# Substitutions in a minibinder against an antibiotic biosynthesis monooxygenase family protein

The target is an antibiotic biosynthesis monooxygenase family protein from Actinomycetes, or possibly one domain of it.

Target sequence: MIVELAALRVAAADGAAFESAFAEADGIYRRARGWHSARLLRCVEDETRYVIEATWDHIEDQTVTFAKDGLLDEFLALVGSLFVGRPELLHYEPVGSELRRAKVADAP

Starting binder sequence: GPLTPEEEKEKRILEFKYVHAETFFPTLKERAEEIGASEEEVEEVQEVLESIQQAIEESGDLELMREFKRILKEFYDLLEAYEAQ

Predicted complex (target, then binder):
Amino acid sequence: MIVELAALRVAAADGAAFESAFAEADGIYRRARGWHSARLLRCVEDETRYVIEATWDHIEDQTVTFAKDGLLDEFLALVGSLFVGRPELLHYEPVGSELRRAKVADAP
Amino acid sequence: GPLTPEEEKEKRILEFKYVHAETFFPTLKERAEEIGASEEEVEEVQEVLESIQQAIEESGDLELMREFKRILKEFYDLLEAYEAQ
């Protein structure tokens, strides 16, 4: 499993439009080989900062196939014009087990 | 002159495409012989794209943006060759 983190900036006035457009990308992602999930995160400290967190079977599914199949072009047609400045795009693999709270009922 | 709003949007889209392409160049160089290219040919495409992108950021020249798109097609041709294996 590969975790993609795409860090981007969007002007504050465009935030709602960007968030709505990202939700429409569901139909694009569902056609992508090896795709599992995508989530848009908005920075609490600075509302102009976002991260797209997506998960893939292999790095090539995002870096090669997503572009070759024309899905990157479709994605950028939805959201790309709203980006400000240079994005940062990195791919990570999870290390070890996820640390989490147990699935026991919430403590009162 | 300065870019129109539409040209500024195009510039941002091209920057994202470059950032996306940049993530895969190490793999393409490593596997160049497997796709019928040389490491040198792949490296040349990468260097030209990087150089043009930097020039676009500094100048906003529309002809450089068109040239960038032409070279980006060479990158996509390398991706197609890579997937054909």
């Amino acid at each position: 499993m590969i975790v993609e983190l795409a860090a981007l900036r969007v002007a504050a006035a465009d935030g709602a439009a960007f968030e709505s457009a990202f939700a429409e990308a569901d139909g694009i992602y569902r056609r992508a080989r090896g795709w599992h999930s995508a989530r848009l995160l908005r920075c609490v400290e600075d509302e102009t900062r976002y991260v797209i967190e997506a998960t893939w079977d292999h790095i090539e599914d995002q870096t090669v196939t997503f572009a070759k199949d024309g899905l990157l072009d479709e994605f950028l047609a939805l959201v790309g014009s709203l980006f400000v400045g240079r994005p940062e795009l990195l791919h990570y693999e999870p290390v070890g087990s996820e640390l989490r709270r147990a699935k026991v009922a919430d403590a009162p | 002159g300065p870019l129109t709003p539409e040209e500024e949007k195009e510039k941002r889209i091209l920057e994202f495409k470059y950032v996306h392409a940049e993530t895969f160049f190490p793999t393409l160089k490593e596997r160049a012989e497997e796709i019928g290219a040389s490491e040198e040919e792949v490296e040349e495409v990468q260097e030209v794209l990087e150089s043009i992108q930097q020039a676009i950021e500094e100048s906003g020249d529309l002809e450089l943006m068109r040239e960038f798109k032409r070279i980006l097609k060479e990158f996509y041709d390398l991706l197609e060759a890579y997937e054909a294996q």

Every structure and every effect on binding described here comes from computational prediction, and none was measured.

## Helices 1 and 3 of the binder

The first trial takes the starting binder as its template, meaning the best design so far. What does Met65Ala do? Predicted binding is reduced. The binder's Met65, in helix 3, has no steady contact with the target, yet the variant cannot be placed with confidence. Contacts do not explain this, though the long methionine may support the binder's own fold.

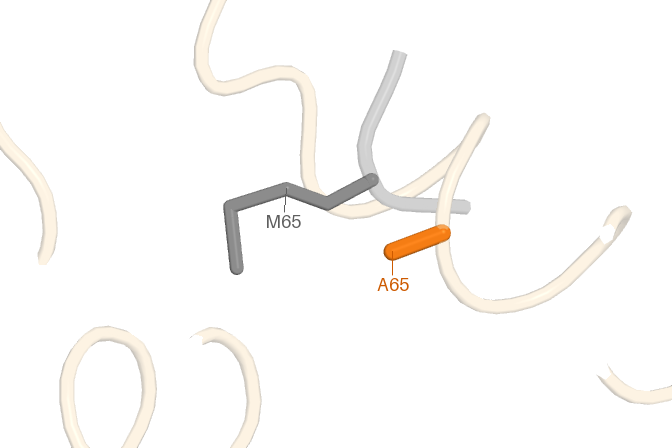
Met65Ala, with no target residue near enough to draw; close-ups show the old side chain in gray, the new one in orange and target residues in blue. Dashes in these pictures mark polar contacts in a single prediction; the text follows the consensus of the predictions, so the two can differ.

How does the binder respond to Ile13Phe with Glu83Met? The pair is predicted to destabilize the complex greatly, and its pose is uncertain. In the template, Ile13 rests against the target's Leu76 and Gly80, where a ring might be too bulky. The binder's Glu83 forms salt bridges with the target's Arg33 and Lys68 and a hydrogen bond with its Thr65, bonds that methionine is poorly equipped to replace. Either substitution could be responsible.

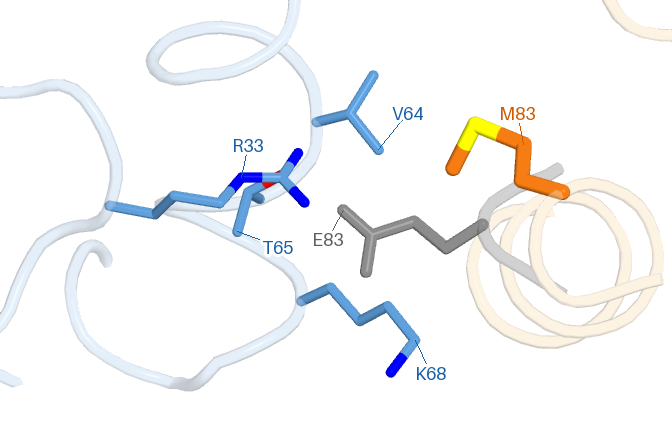
Glu83Met, with the variant laid onto the earlier pose, beside target residues Arg33, Val64, Thr65 and Lys68.

What follows from Val19Ile and Glu80Leu? Predicted affinity is lower, with no reliable placement of the binder. Its Val19 lies against the target's Arg86 and Pro87, and its Glu80 touches the target's Lys68. An extra carbon may crowd the first site, or leucine may be too nonpolar for the second.

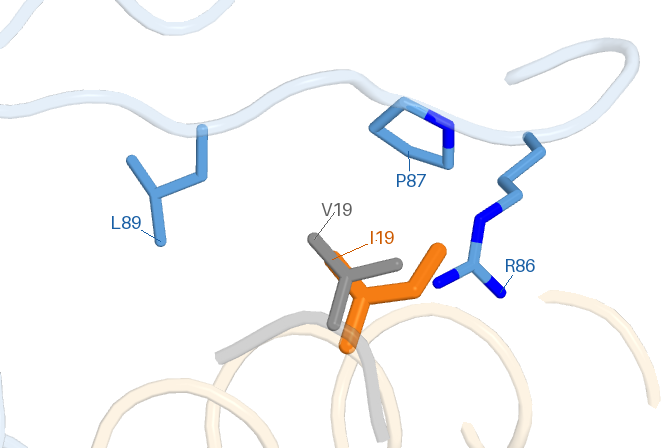
Val19Ile beside target residues Arg86, Pro87 and Leu89.

And Arg12Phe with Glu80Gln? Predicted binding is reduced, and the arrangement is again uncertain. The binder's Arg12 makes a hydrogen bond to the backbone of the target's Ser81, which phenylalanine cannot supply. That is a plausible cost, but glutamine also removes a negative charge beside the target's Lys68, and the effects cannot be separated.

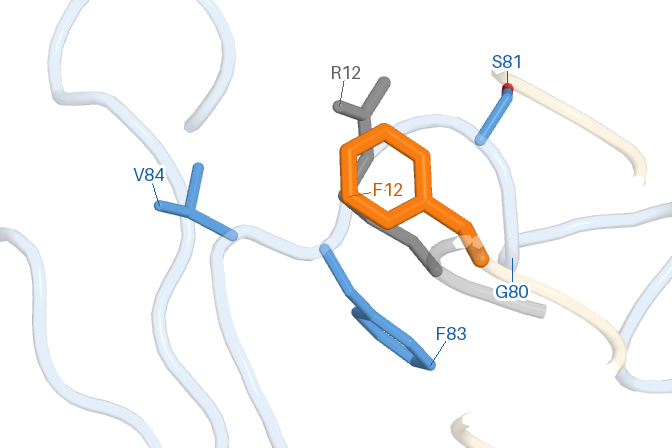
Arg12Phe beside target residues Gly80, Ser81, Phe83 and Val84.

## The middle and far end of helix 1

What happens with Arg31Tyr alone? Predicted affinity is much higher. Arginine has no steady partner on the target, whereas tyrosine lies against the target's Val64 and Lys68. A broad, neutral ring probably suits the valine and the lysine's hydrocarbon stem better than a positive charge does. Elsewhere, the binder's Phe16 and Phe24 both reach the target's Leu89, while its Glu15 draws away from the target's Arg86 and Pro87. This variant becomes the template.

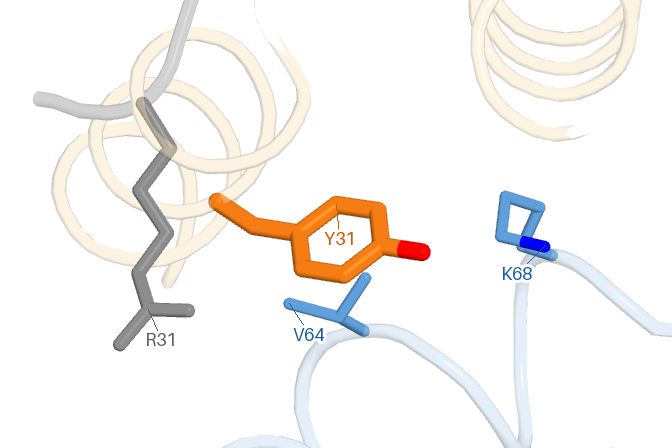
Arg31Tyr, with the old binder laid onto the new pose, beside target residues Val64 and Lys68.

How does Tyr31Glu compare at the same position? Predicted binding is sharply reduced. Glutamate only grazes the target's Val64 and Lys68, and no salt bridge appears despite the opposite charge on the lysine. The binder's Phe16 also loses the target's Leu89. With both arginine and glutamate trailing tyrosine, this site seems to favor surface coverage over charge of either sign.

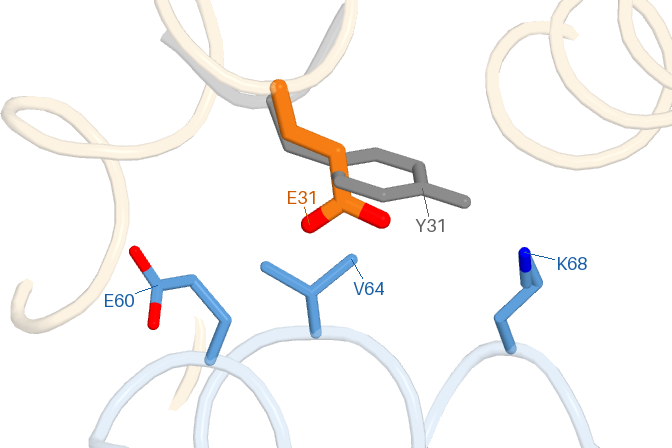
Tyr31Glu beside target residues Glu60, Val64 and Lys68.

What is the effect of Phe16Gly with Glu80Ala? They are predicted to destabilize the complex. The binder's Phe16 sits among the target's Leu8, Leu72, Leu76, Phe83, Pro87 and Leu89, and glycine keeps only a faint contact with Leu76. Glycine is also a poor helix former. Meanwhile, alanine gives up the salt bridge that the binder's Glu80 makes with the target's Lys68 in this template. Both losses could contribute.

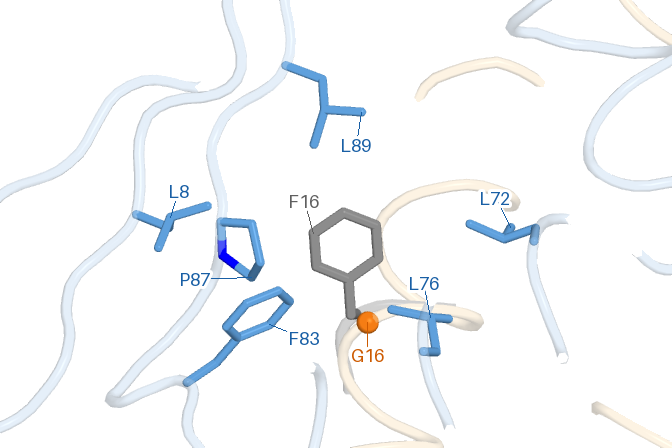
Phe16Gly among target residues Leu8, Leu72, Leu76, Phe83, Pro87 and Leu89.

Where do Thr27Ile and Glu80Lys leave the design? Predicted binding is greatly improved. The binder's Thr27 touches the target's Glu60, while isoleucine instead meets the target's Ile59 and Thr63, a sensible match for a nonpolar side chain. At binder position 80, glutamate pairs with the target's Lys68 but also sits near its negatively charged Asp69. Lysine removes that like-charge pairing and trades the salt bridge for a hydrogen bond to the backbone of Lys68.

The binder's Glu57 also gains a salt bridge with the target's Arg86. Neither substitution is isolated, so they share the credit, and both enter the template.

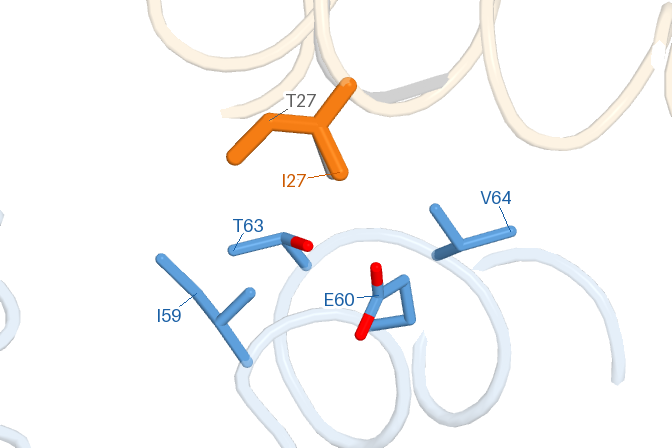
Thr27Ile beside target residues Ile59, Glu60, Thr63 and Val64.

## Around binder positions 15 and 16

What comes of Glu15Phe with Ser59Thr? Predicted affinity is much lower. The new ring settles against the target's Gly85 and Arg86, which glutamate scarcely reaches, and binder position 59, in helix 2, has no steady target contact before or after. However, the binder's Phe24 loses the target's Leu89 and His91, and its Ile13 loses the target's Ser81. The binder appears to shift, but this trial cannot say which substitution moves it.

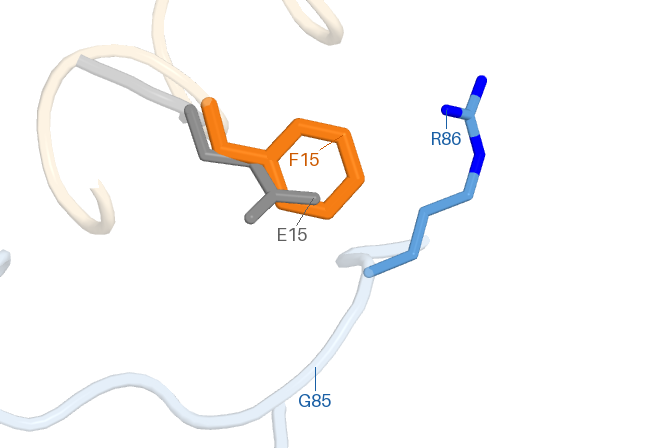
Glu15Phe beside target residues Gly85 and Arg86.

What about Phe16Ile with Lys80Arg? Predicted binding is reduced. Arginine keeps the same contacts as lysine, including the hydrogen bond to the backbone of the target's Lys68. Isoleucine still touches the target's Leu76, Phe83 and Pro87 but no longer reaches Leu8, Leu72 or Leu89. The contacts point toward binder position 16, although arginine may play a part.

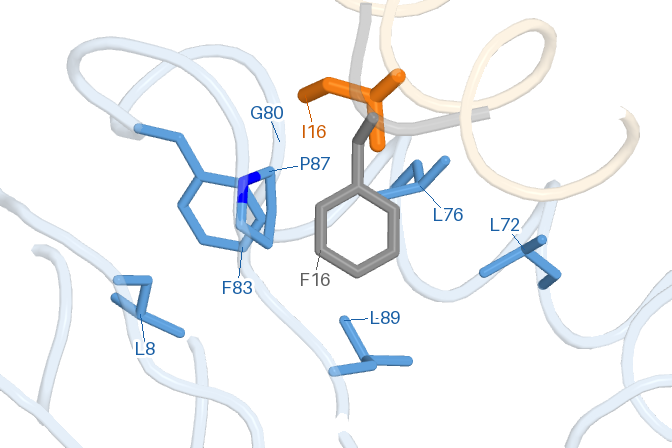
Phe16Ile among target residues including Leu8, Leu72, Leu76, Phe83, Pro87 and Leu89.

How does Phe16Val fare by itself? It is predicted to destabilize the complex strongly. Like isoleucine, valine keeps the target's Leu76, Phe83 and Pro87 and misses Leu8, Leu72 and Leu89. The binder's Phe24 also slips from the target's Leu89 and His91. Here the loss belongs to a single substitution, which suggests that being hydrophobic is not enough and that the pocket needs the reach of the ring.

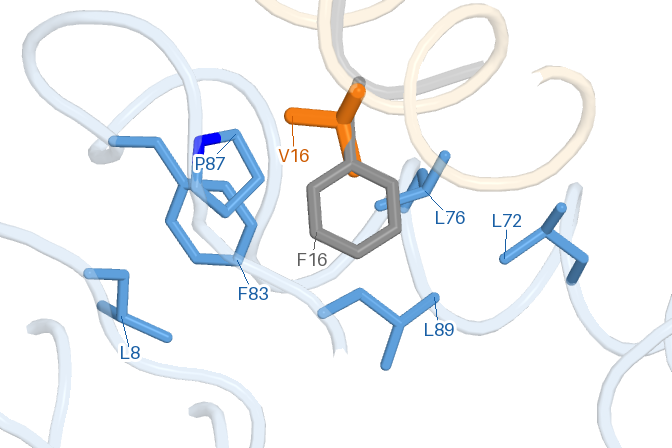
Phe16Val among target residues Leu8, Leu72, Leu76, Phe83, Pro87 and Leu89.

What do Ile13Val and Phe16Ala do together? Predicted affinity is far lower. Valine stays beside the target's Gly80 and Ser81 but lets go of Leu76, while alanine misses the same target leucines as the branched side chains did at position 16. The binder's His20 also loses its side-chain hydrogen bond with the target's Gln62, though it gains one to that residue's backbone. Shrinking both neighbors probably leaves this hydrophobic patch underfilled.

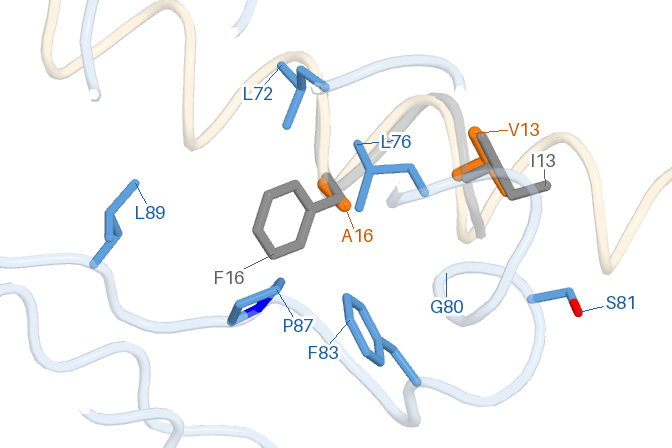
Phe16Ala and Ile13Val beside target residues including Leu72, Leu76, Gly80, Ser81, Phe83 and Pro87.

What results when Glu15Phe is paired with Gln53Ser? Predicted binding is improved. The ring lies against the target's Arg86, whose long stem and flat charged head can suit an aromatic neighbor, and the rest of the interface holds. Binder position 53, in helix 2, makes no steady target contact as either residue.

The same Glu15Phe accompanied a large predicted loss with Ser59Thr, so the helix 2 substitutions evidently matter, in a way their contacts do not reveal. The ring cannot take sole credit, and the template adopts both Phe15 and Ser53.

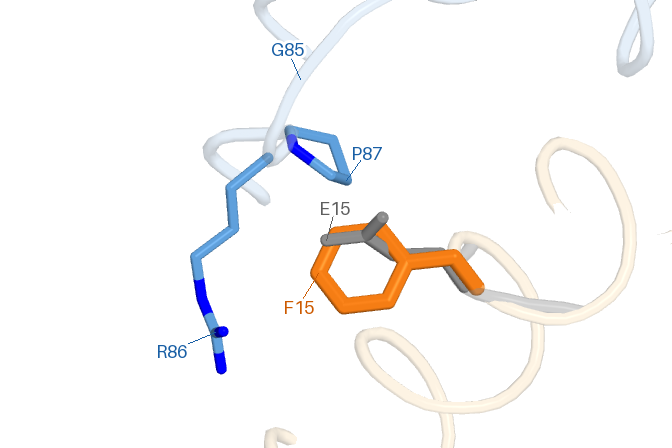
Glu15Phe beside target residues Gly85, Arg86 and Pro87.

## Along the length of helix 1

How do Val19Tyr and Phe24Leu affect the complex? They are predicted to destabilize it substantially. Tyrosine touches the target's Arg86 and Pro87 just as valine does, but the binder's Phe15 loses Arg86. Leucine gives up phenylalanine's contacts with the target's Thr63, Leu89 and His91 and meets Val64 instead, while the binder's Leu28 and Tyr31 lose that valine. Added bulk at one site and a missing ring at the other could each unseat the helix.

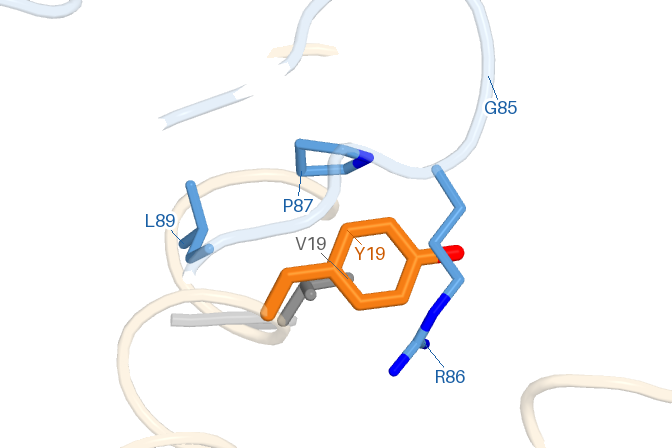
Val19Tyr beside target residues Gly85, Arg86, Pro87 and Leu89.

What does Val19Phe do alone? Predicted affinity is much lower, and no dependable pose emerges. Valine fits against the target's Arg86 and Pro87, and there may be little room for more. That reading agrees with the isoleucine and tyrosine variants, although both carried a second substitution.

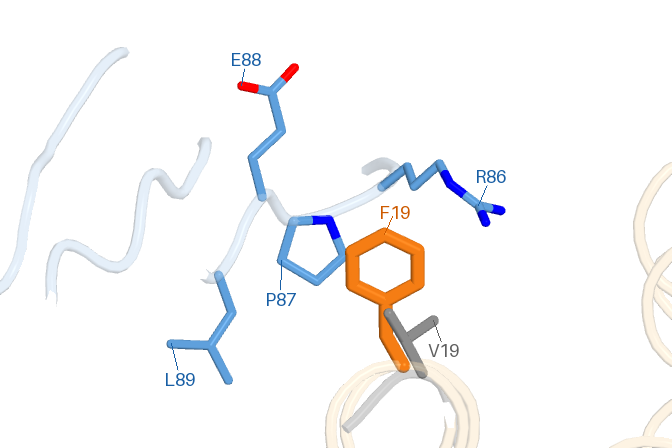
Val19Phe beside target residues Arg86, Pro87, Glu88 and Leu89.

What is the outcome of Lys9Ser, near the start of the helix? Predicted binding is greatly reduced. Both side chains touch the target's Ser81, so the local contact offers no explanation. Farther along, the binder's Ile13 loses the target's Ser81, and its Phe24 loses the target's Leu89 and His91. Serine favors helices less than lysine does and might alter how this one sits.

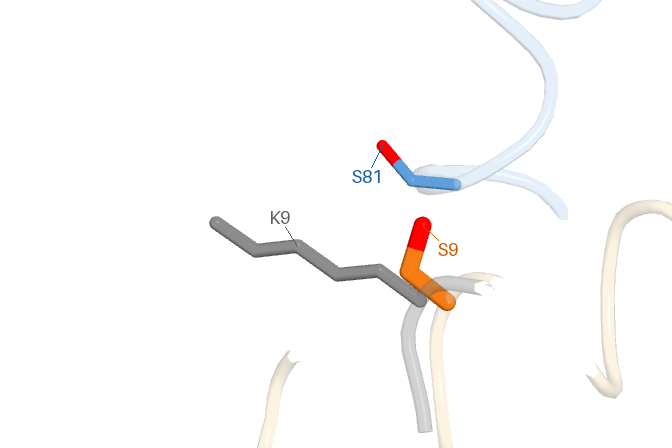
Lys9Ser beside target residue Ser81.

How does the template respond to Tyr31Phe with Leu79Asp? Predicted affinity falls steeply. Phenylalanine makes no steady contact where tyrosine covers the target's Val64 and Lys68. Aspartate, in helix 3, keeps leucine's contact with Lys68 and adds a salt bridge, but the binder's Ile27 loses the target's Thr63, and its Phe24 loses the target's Leu89 and His91. The tyrosine hydroxyl may help position the ring, or a charge replacing leucine may disturb the binder's packing. Either way, the new salt bridge does not compensate.

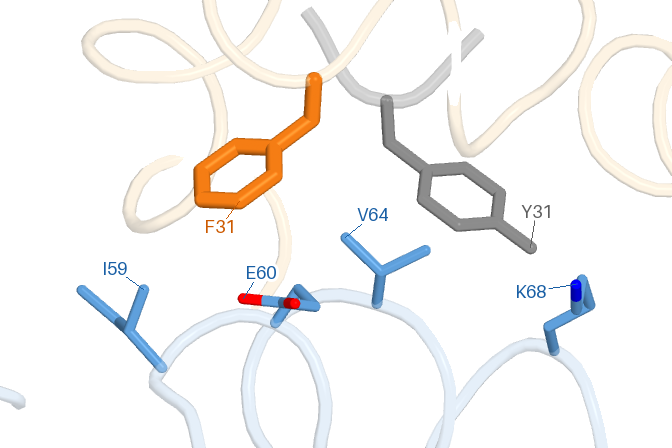
Tyr31Phe beside target residues Ile59, Glu60, Val64 and Lys68.

## The interface as a whole

The best design carries Glu15Phe, Thr27Ile, Arg31Tyr, Gln53Ser and Glu80Lys. Its interface is modelled with confidence, and its predicted affinity is much higher than that of the starting binder.

Final binder sequence: GPLTPEEEKEKRILFFKYVHAETFFPILKEYAEEIGASEEEVEEVQEVLESISQAIEESGDLELMREFKRILKEFYDLLKAYEAQ

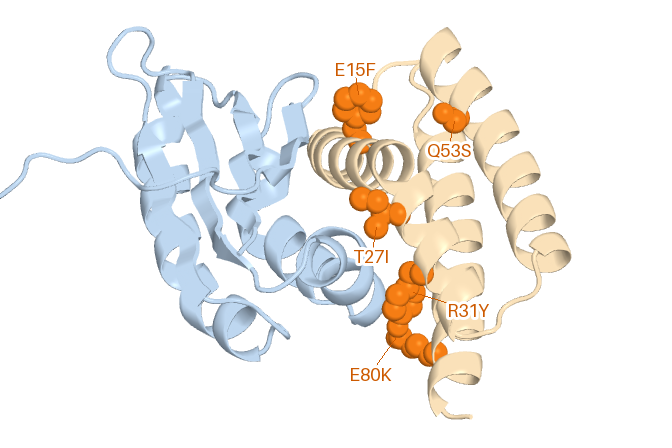
The final complex, with the target in pale blue, the binder in pale orange and side chains that differ from the start as orange spheres.

The predictions favor a long helix with a large aromatic side chain, Phe16, in the target's hydrophobic pocket around Leu8, Leu76, Phe83, Pro87 and Leu89. Beside it they favor a compact Val19 against the target's Arg86 and Pro87, and Tyr31 farther along, covering the target's Val64 and Lys68. Single substitutions support these choices, as they do keeping Lys9.

Paired substitutions give less direct support for the binder's nonpolar Ile13 by target Leu76, aromatic Phe24 across target Thr63, Leu89 and His91, nonpolar Ile27 by target Ile59, and Phe15 on target Arg86. The same holds for its polar anchors: Arg12 and Lys80 bond to the target's backbone, and Glu83 pairs with the target's Lys68.

The predictions disfavor shrinking binder position 16, enlarging position 19 or putting a charge at position 31. They also counsel against trading broad packing for a salt bridge, or assuming that a residue away from the target, such as the binder's Met65, is free to change.